User: How can a small helical binder grip a surface made largely of exposed loop backbone and charged side chains? The target is an HAD-IA family hydrolase from Actinomycetota.

Target sequence: MAVKAVILDVDGTLMDTNYLHTEAWWRAFEEVGQRAPRAAIHKEVGKGSDLLVPEFVEGEEAQGKVSDLHGEQYMAMQEYGLPLPGAKELVAALVERGYGVWFATSAEPQELEHHMQLLEAEGRIQGVVSSGDVENSKPAPDLFQEALDRAGVAADEAVAVGDSIWDVQAAKAANIRTIGVLSGGAYDEEALKVAGAVAVYDNCAALLESGFPEEE

Starting 70-residue minibinder: MTIQEEYNALLRALKRAIKEKDFSATKDIERAYVKIFNELEDIEDKIILMRAQEAYKRARKKDRKAKKAQ

This is the structural model for those sequences.
Amino acid sequence: MAVKAVILDVDGTLMDTNYLHTEAWWRAFEEVGQRAPRAAIHKEVGKGSDLLVPEFVEGEEAQGKVSDLHGEQYMAMQEYGLPLPGAKELVAALVERGYGVWFATSAEPQELEHHMQLLEAEGRIQGVVSSGDVENSKPAPDLFQEALDRAGVAADEAVAVGDSIWDVQAAKAANIRTIGVLSGGAYDEEALKVAGAVAVYDNCAALLESGFPEEE
Amino acid sequence: MTIQEEYNALLRALKRAIKEKDFSATKDIERAYVKIFNELEDIEDKIILMRAQEAYKRARKKDRKAKKAQ
Repeated sequence: MAVKAVILDVDGTLMDTNYLHTEAWWRAFEEVGQRAPRAAIHKEVGKGSDLLVPEFVEGEEAQGKVSDLHGEQYMAMQEYGLPLPGAKELVAALVERGYGVWFATSAEPQELEHHMQLLEAEGRIQGVVSSGDVENSKPAPDLFQEALDRAGVAADEAVAVGDSIWDVQAAKAANIRTIGVLSGGAYDEEALKVAGAVAVYDNCAALLESGFPEEE
Repeated sequence: MTIQEEYNALLRALKRAIKEKDFSATKDIERAYVKIFNELEDIEDKIILMRAQEAYKRARKKDRKAKKAQ
């Protein structure tokens, strides 16, 4: 089937923000007396906070406090989150070639304004599906299924791009082929392929140079 | 209807739904959004529409949270 829609993860795929989220979570956990290695937190980035936080913190009240603190810490650092190599160019090229471009992200709505501005995506991509739009976050298929539904395309008419096993698992659960990128820093090619990625590239620049998605 | 008429009607529907807290037509609105977004040629109109859709989504989320608390 010909590709009609491209569904892109944001953090670690388009935006250099995984390490900012990791640090924001680490600081939030410290405030409630929980300590975890940043590497352990980094591997969980890409999940929704509803699945990430319980890995480290017990109790609904404490989990809510940590989520609020993460938001405060992340927003204080957000200006340092810039586009990853080729990200802005890839988005522009996909739009120019007539693909329906969607973002499928665990990011909170207040985070998206920065990303949309720097990626120059507003008015160019068809839309964003964020954590508030669905019941279950990655690795559940909900974000990707919602993107398919809104785009009005079948799963085999879409392709997903992500940097984490959470992206690959979520897209696979929606029956969407997934391309992995290494730019998020938490996963290598083998981990992404074992999770189900059909190909892996260093970053969006390499993906764009491959002729994606037309590479057949 | 012309694409401009459809665009104006969708903007009015989004604003009315937010004002009246009536989100019952979400699926129809989302379908109209994608169709109209693809058919519009003016990027400023696309930006306006996209922002209106995001405001609708935020208002709908807020309304669901408030009704859940009842």

Model: It has to replace the water around those polar groups with suitable partners while fitting the surface closely. Every structure and effect discussed here is computed, not measured. Mutations are always in the binder, and the residues they contact are the target's. The starting design is the current lead until a candidate surpasses it.

User: What happens with Glu30Gly and Phe37Val?

Model: In helix 2, Glu30 rests against target Arg150 near Glu146, and Phe37 covers the loop from Gly123 to Gln126. The candidate is expected to be a much weaker binder. It has no reliable pose, and either mutation could be responsible.

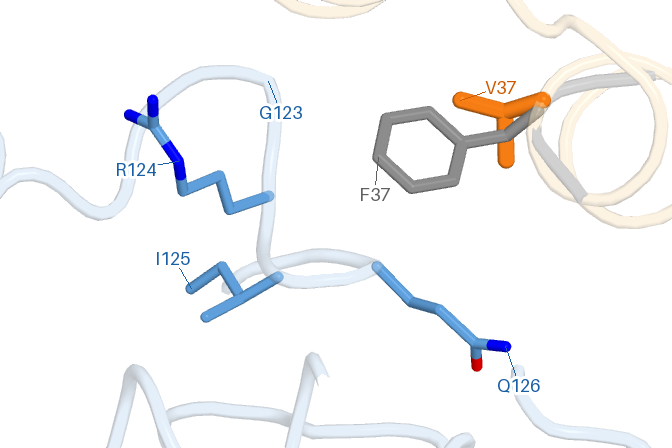
Phe37Val overlaid on the starting pose by target Gly123 to Gln126, with the old side chain gray, the new one orange and target residues blue. Each close-up shows one of several predicted models, with close polar atoms joined by dashes; only those that persist from model to model count as bonds in the text.

User: And Glu30His with Val34Glu?

Model: Glu30 touches Arg150, while Val34 meets Trp102. Predicted affinity decreases sharply, and the new contacts are uncertain. Putting a charge at a nonpolar contact may be costly, though the histidine could also contribute.

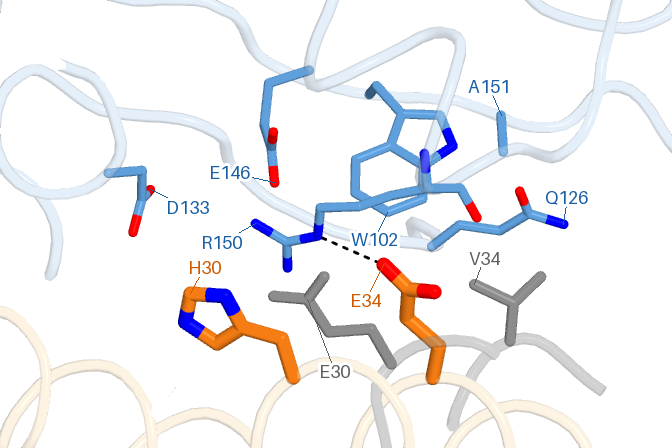
Val34Glu and Glu30His with target Trp102, Gln126, Glu146 and Arg150.

User: What about Phe37Tyr alone?

Model: Phe37 lies across Gly123 to Gln126. This mutation is predicted to be very harmful, leaving no dependable pose. Tyrosine adds only a hydroxyl, so the site probably lacks room or a hydrogen-bond partner for it.

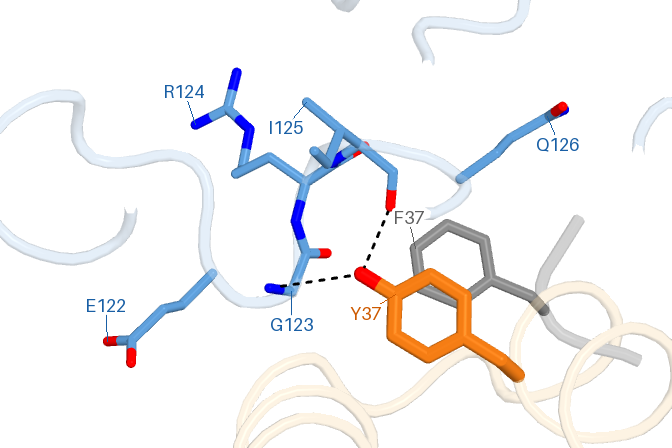
Phe37Tyr beside target Glu122 to Gln126.

User: How do Phe37Thr and Asn38Gly fare?

Model: Next to Phe37's loop contact, Asn38 hydrogen-bonds to Gln126. The pair is computed to be strongly unfavorable. Placement is uncertain, but losing the ring, losing the amide or loosening the helix with glycine could each matter.

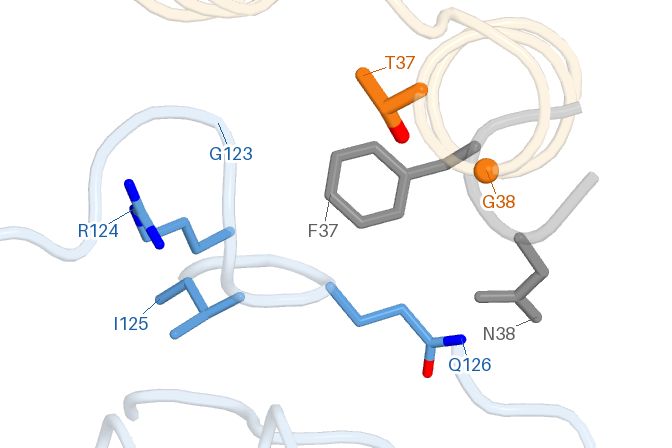
Phe37Thr and Asn38Gly with target Gly123 to Gln126.

User: What do Thr26Tyr and Glu41Lys do?

Model: Neither Thr26 in helix 2 nor Glu41 in the following loop touches the target consistently. The mutations are predicted to diminish binding greatly. No clear pose emerges, and the original contacts do not explain why.

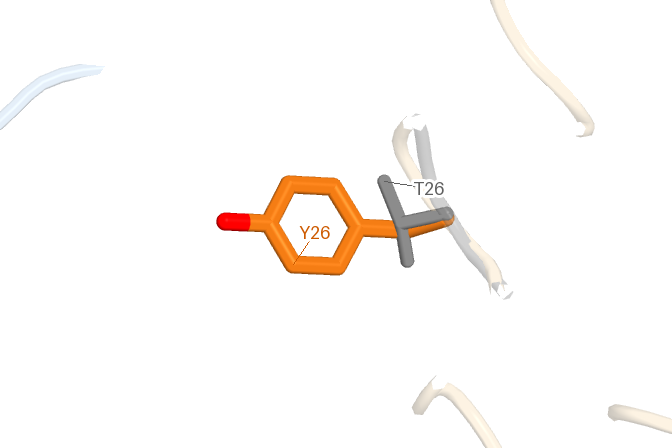
Thr26Tyr overlaid on the starting pose, with no target residue near enough to draw.

User: And Phe37Asp with Arg64Asn?

Model: Phe37 covers the loop, and Arg64 in helix 3 hydrogen-bonds to the Gly132 backbone. Predicted affinity decreases steeply, with no trustworthy pose. Burying aspartate is likely expensive, and asparagine may fall short of Gly132.

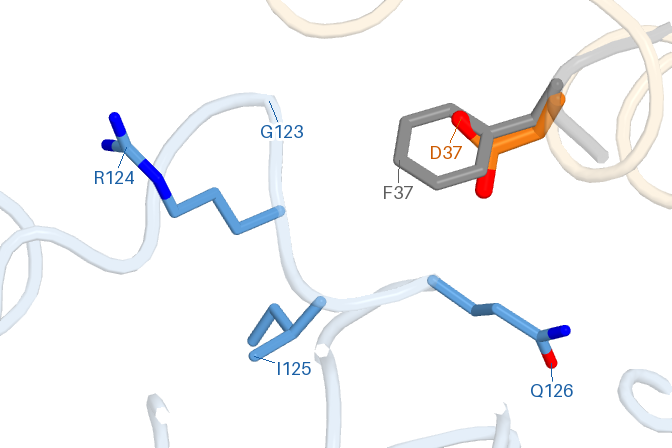
Phe37Asp superimposed on the starting pose beside target Gly123 to Gln126.

User: What about Met50Tyr and Glu54Val?

Model: In helix 3, Met50 nestles among Met116, Glu122 and Ile125, while Glu54 grazes Val128. A far weaker binder is expected. Its contacts are unresolved; a rigid ring may fit poorly where methionine bends, but Glu54Val could share the blame.

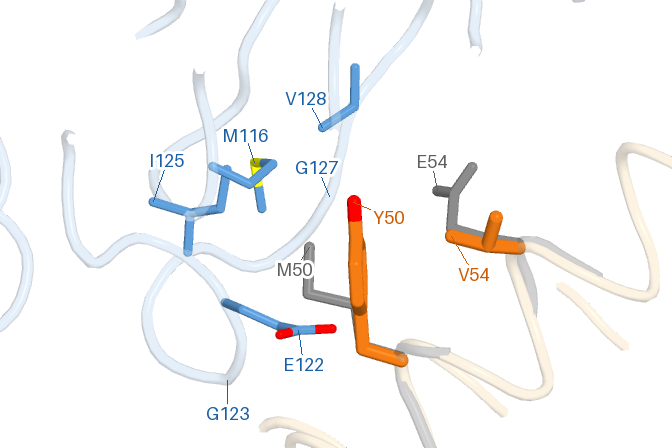
Met50Tyr and Glu54Val overlaid on the starting pose near target Met116, Glu122, Ile125 and Val128.

User: Suppose the aromatics trade places, with Tyr33Phe and Phe37Tyr?

Model: Tyr33 hydrogen-bonds to the Gln126 backbone, on the loop Phe37 covers. The swap is predicted to be highly harmful and gives no settled pose. Phe37Tyr does that alone, so the value of Tyr33's hydroxyl remains open.

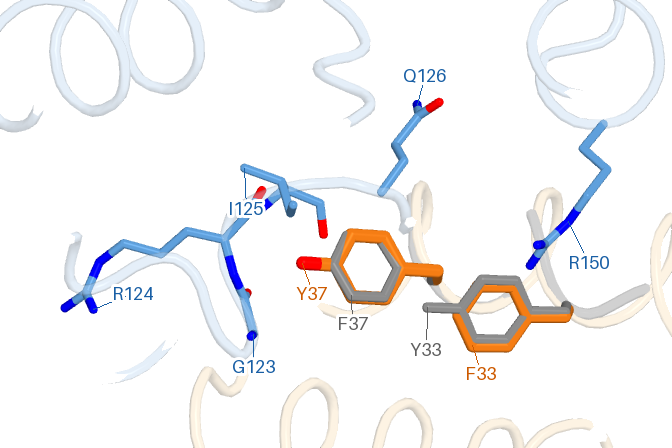
Phe37Tyr and Tyr33Phe placed on the starting pose with target Gly123 to Gln126 and Arg150.

User: How about Ile47Tyr and Lys61Asn?

Model: Ile47 leans on Glu122, and Lys61, farther along helix 3, on Gly132. This combination is computed to be very unfavorable. Without a reliable pose, crowding at 47 and lost reach at 61 are only possibilities.

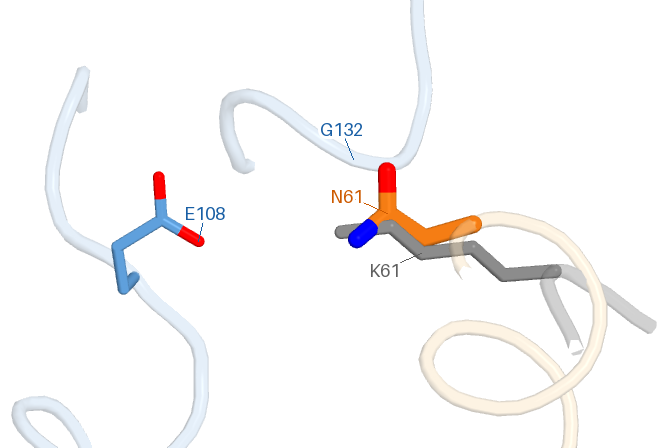
Lys61Asn with target Glu108 and Gly132.

User: And Gln53Phe with Lys67Arg?

Model: Gln53 just brushes Arg150, and Lys67 has no lasting partner. The mutations are predicted to diminish binding severely. The binder's placement is unclear, and such sparse original contacts explain little.

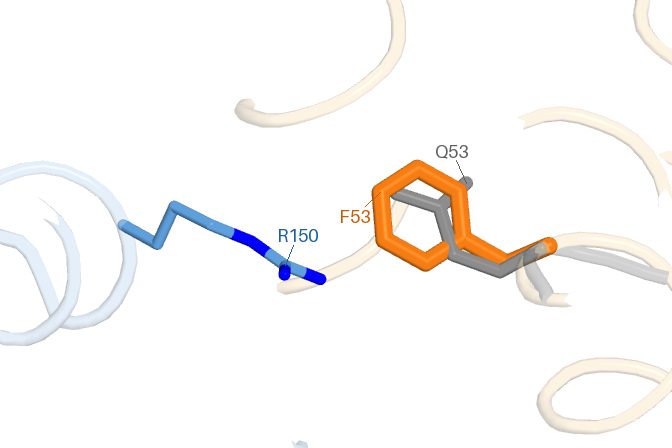
Gln53Phe overlaid on the starting pose near target Arg150.

User: What follows from Glu30Gln and Met50Ser?

Model: Glu30 sits on Arg150 near Glu146; Met50 touches Met116, Glu122 and Ile125. Predicted affinity decreases greatly, with no convincing pose. Serine may be too short to fill methionine's space, although this pair cannot separate the two effects.

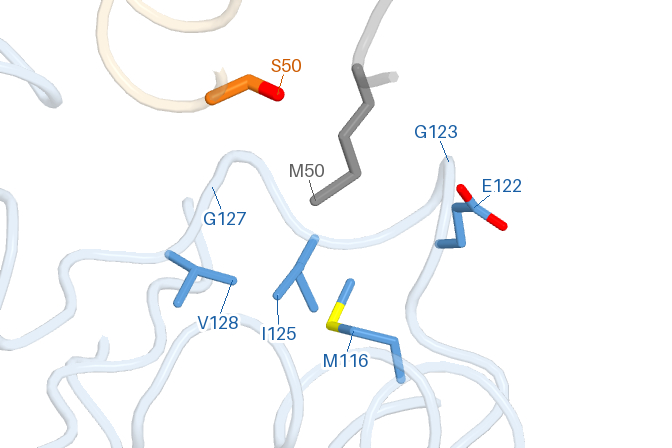
Met50Ser superimposed on the starting pose among target Met116, Glu122 and Ile125.

User: What about Ile47Leu and Lys61Met?

Model: The original residues contact Glu122 and Gly132, respectively. This candidate is expected to be a much weaker binder. Its geometry is uncertain, but isoleucine's shape, lysine's charge or both may matter.

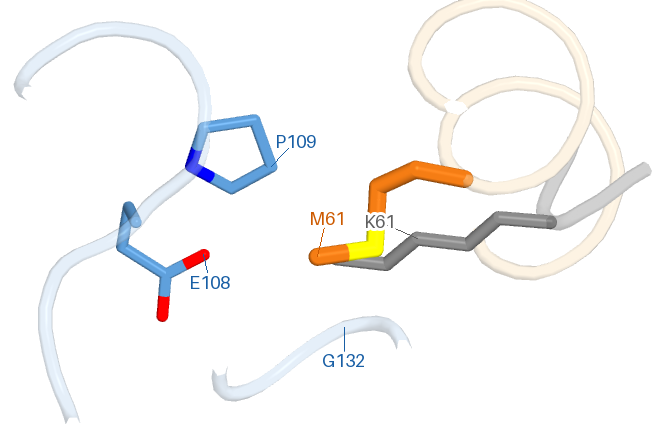
Lys61Met with target Glu108, Pro109 and Gly132.

User: And Gln53Phe by itself?

Model: Gln53 makes only glancing contact with Arg150. The mutation is predicted to be harmful, though less so than alongside Lys67Arg. The pose is again unreliable; perhaps this polar neighborhood suits an amide better than a bulky ring.

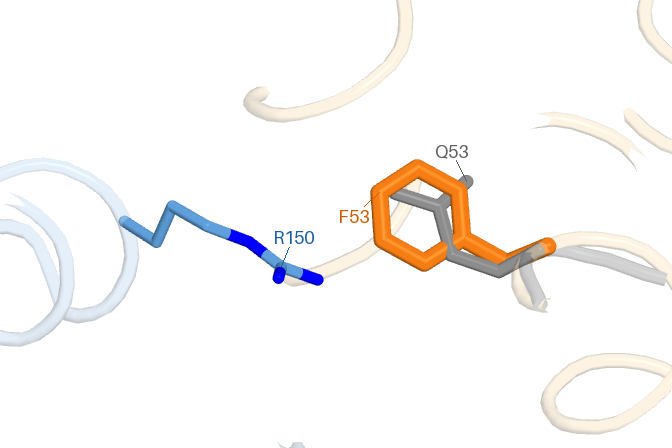
Gln53Phe placed on the starting pose beside target Arg150.

User: How do Met50Gln and Arg51Met compare?

Model: Met50 fits against Met116, Glu122 and Ile125, and Arg51 forms a salt bridge with Glu122. The pair is predicted to be harmless but no real gain, so the current lead stays. Gln50 hydrogen-bonds to the backbone of Gly123, Ile125 and Gln126, while Met51 has no stable contact. The new bonds may offset the lost packing and salt bridge.

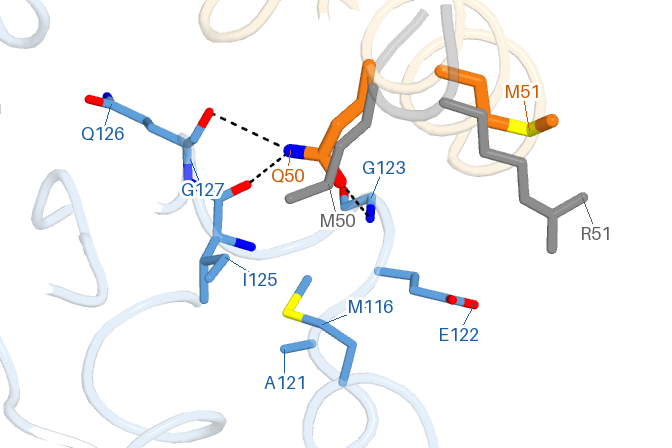
Met50Gln and Arg51Met with target Met116, Glu122, Gly123, Ile125 and Gln126.

User: What about Leu14Met and Glu30Gln?

Model: Leu14, in helix 1, has no regular target contact. Glu30 touches Arg150 but lies near the similarly negative Glu146. Predicted affinity increases, and this candidate becomes the current lead.

Gln30 keeps the Arg150 contact, and Met14 stays off the interface. Elsewhere on the binder, Val34 gains contact with Ala151, while Gln53 forms a hydrogen bond and Glu54 a salt bridge with Arg150. Relief of charge repulsion is a plausible cause, though Met14 may contribute.

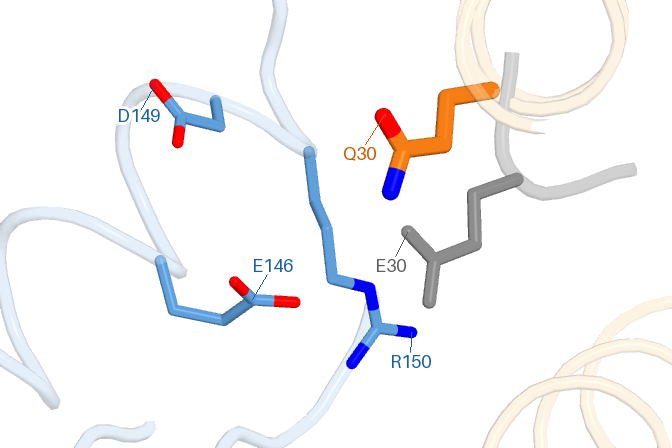
Glu30Gln with target Glu146, Asp149 and Arg150.

User: What do Glu41Thr and Ile43Leu do on that background?

Model: Glu41 has no persistent partner, and Ile43, early in helix 3, touches Gly123. Together the mutations are predicted to boost binding, and both join the current lead. Leu43 reaches Arg124 as well as Gly123, while Thr41 makes no consistent contact. Leucine's branching may suit the target loop better, but an indirect effect of threonine is possible.

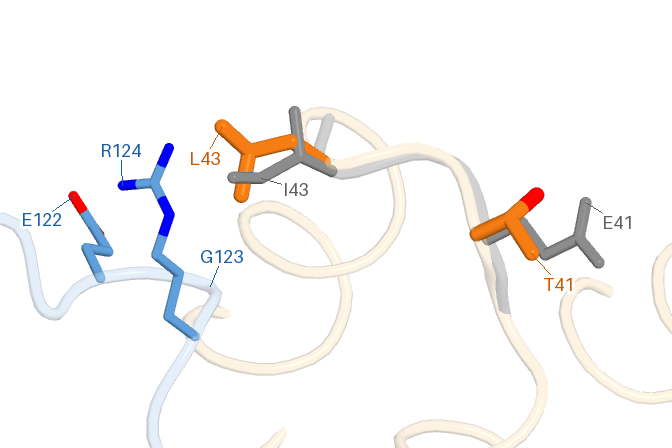
Ile43Leu and Glu41Thr with target Glu122, Gly123 and Arg124.

User: And Lys57Tyr?

Model: Lys57, in helix 3, hydrogen-bonds to the Val128 backbone and forms a salt bridge with Asp133, while lying against the similarly positive Arg150. The mutation is computed to be strongly favorable and is carried into the current lead.

Tyr57 rests on Arg150 and gives up lysine's other contacts. Binder Gln30 gains a hydrogen bond to the Arg150 backbone and Lys61 meets Asp133, while Gln53 loses its bond to Arg150. Aromatic rings pair well with arginine, so replacing repulsion with packing probably outweighs the lost bonds.

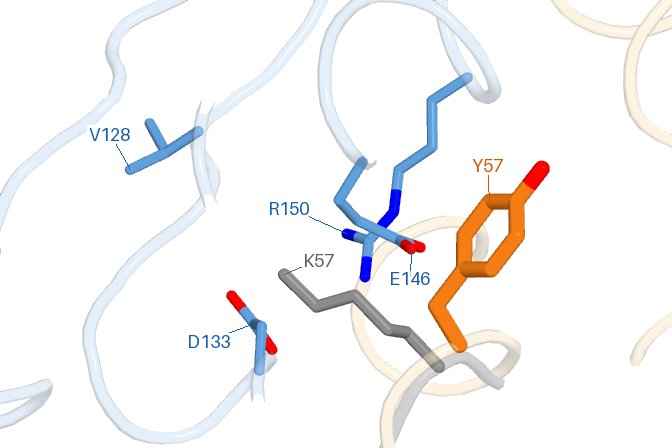
Lys57Tyr with target Val128, Asp133, Glu146 and Arg150.

User: What does Val34Ala do?

Model: In the current lead, Val34 touches Ala151. Predicted affinity decreases, so valine stays. Ala34 only skims Gln126. Binder Tyr33 gains packing against Gln126, and Gln30 trades its Arg150 backbone bond for bonds to Asp149. Valine's extra bulk may help seat helix 2.

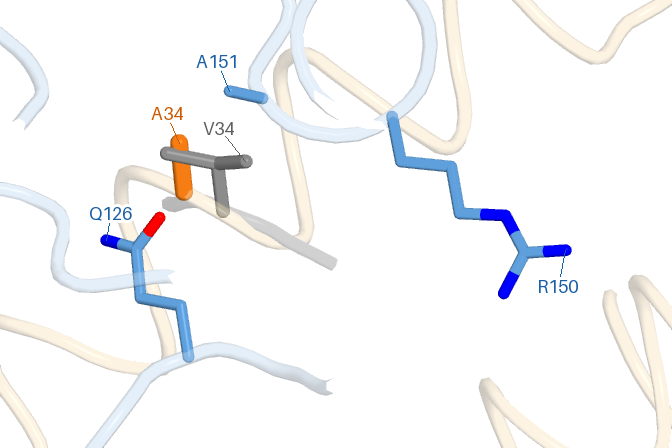
Val34Ala with target Gln126, Arg150 and Ala151.

User: Which design ranks highest overall?

Model: The one carrying Leu14Met, Glu30Gln, Glu41Thr, Ile43Leu and Lys57Tyr. It has a confidently modelled interface and is expected to be a much stronger binder than the start.

Its sequence: MTIQEEYNALLRAMKRAIKEKDFSATKDIQRAYVKIFNELTDLEDKIILMRAQEAYYRARKKDRKAKKAQ

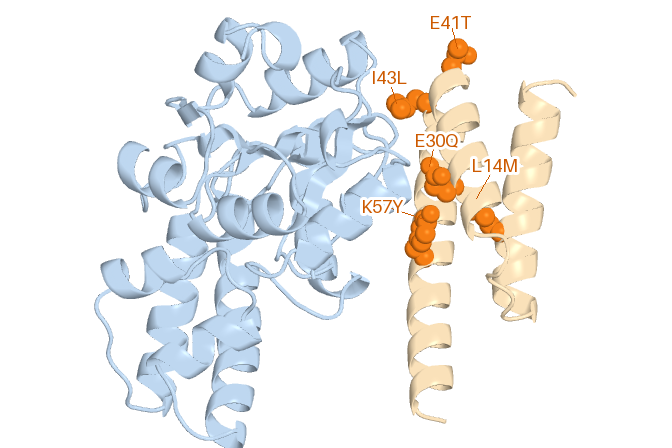
The whole complex, with the target pale blue, the binder pale orange and side chains that differ from the start as orange spheres.

User: So what does this target want from a binder?

Model: The predictions favor closely fitted nonpolar side chains over the target's Glu122 to Gln126 loop: Phe37, Leu43, Ile47 and Met50. Binder Tyr33, Asn38 and Gln53 add hydrogen bonds to Gln126, and Arg51 pairs with Glu122. Glutamine at 50 is tolerated, at least alongside Arg51Met.

Around target Arg150 and Ala151, they favor a neutral amide at 30, valine over alanine at 34 and, most clearly, tyrosine at 57. Long basic residues complete the modelled interface, with binder Arg60 bridging to Glu146 and Lys61 bonding to the Gly132 backbone.

They argue against replacing Phe37, even with tyrosine, against phenylalanine at 53, and against like charges near target Glu146 or Arg150. Tyrosine or serine at 50 and changes at 47 and 61 also look risky, though that evidence comes only from paired mutations.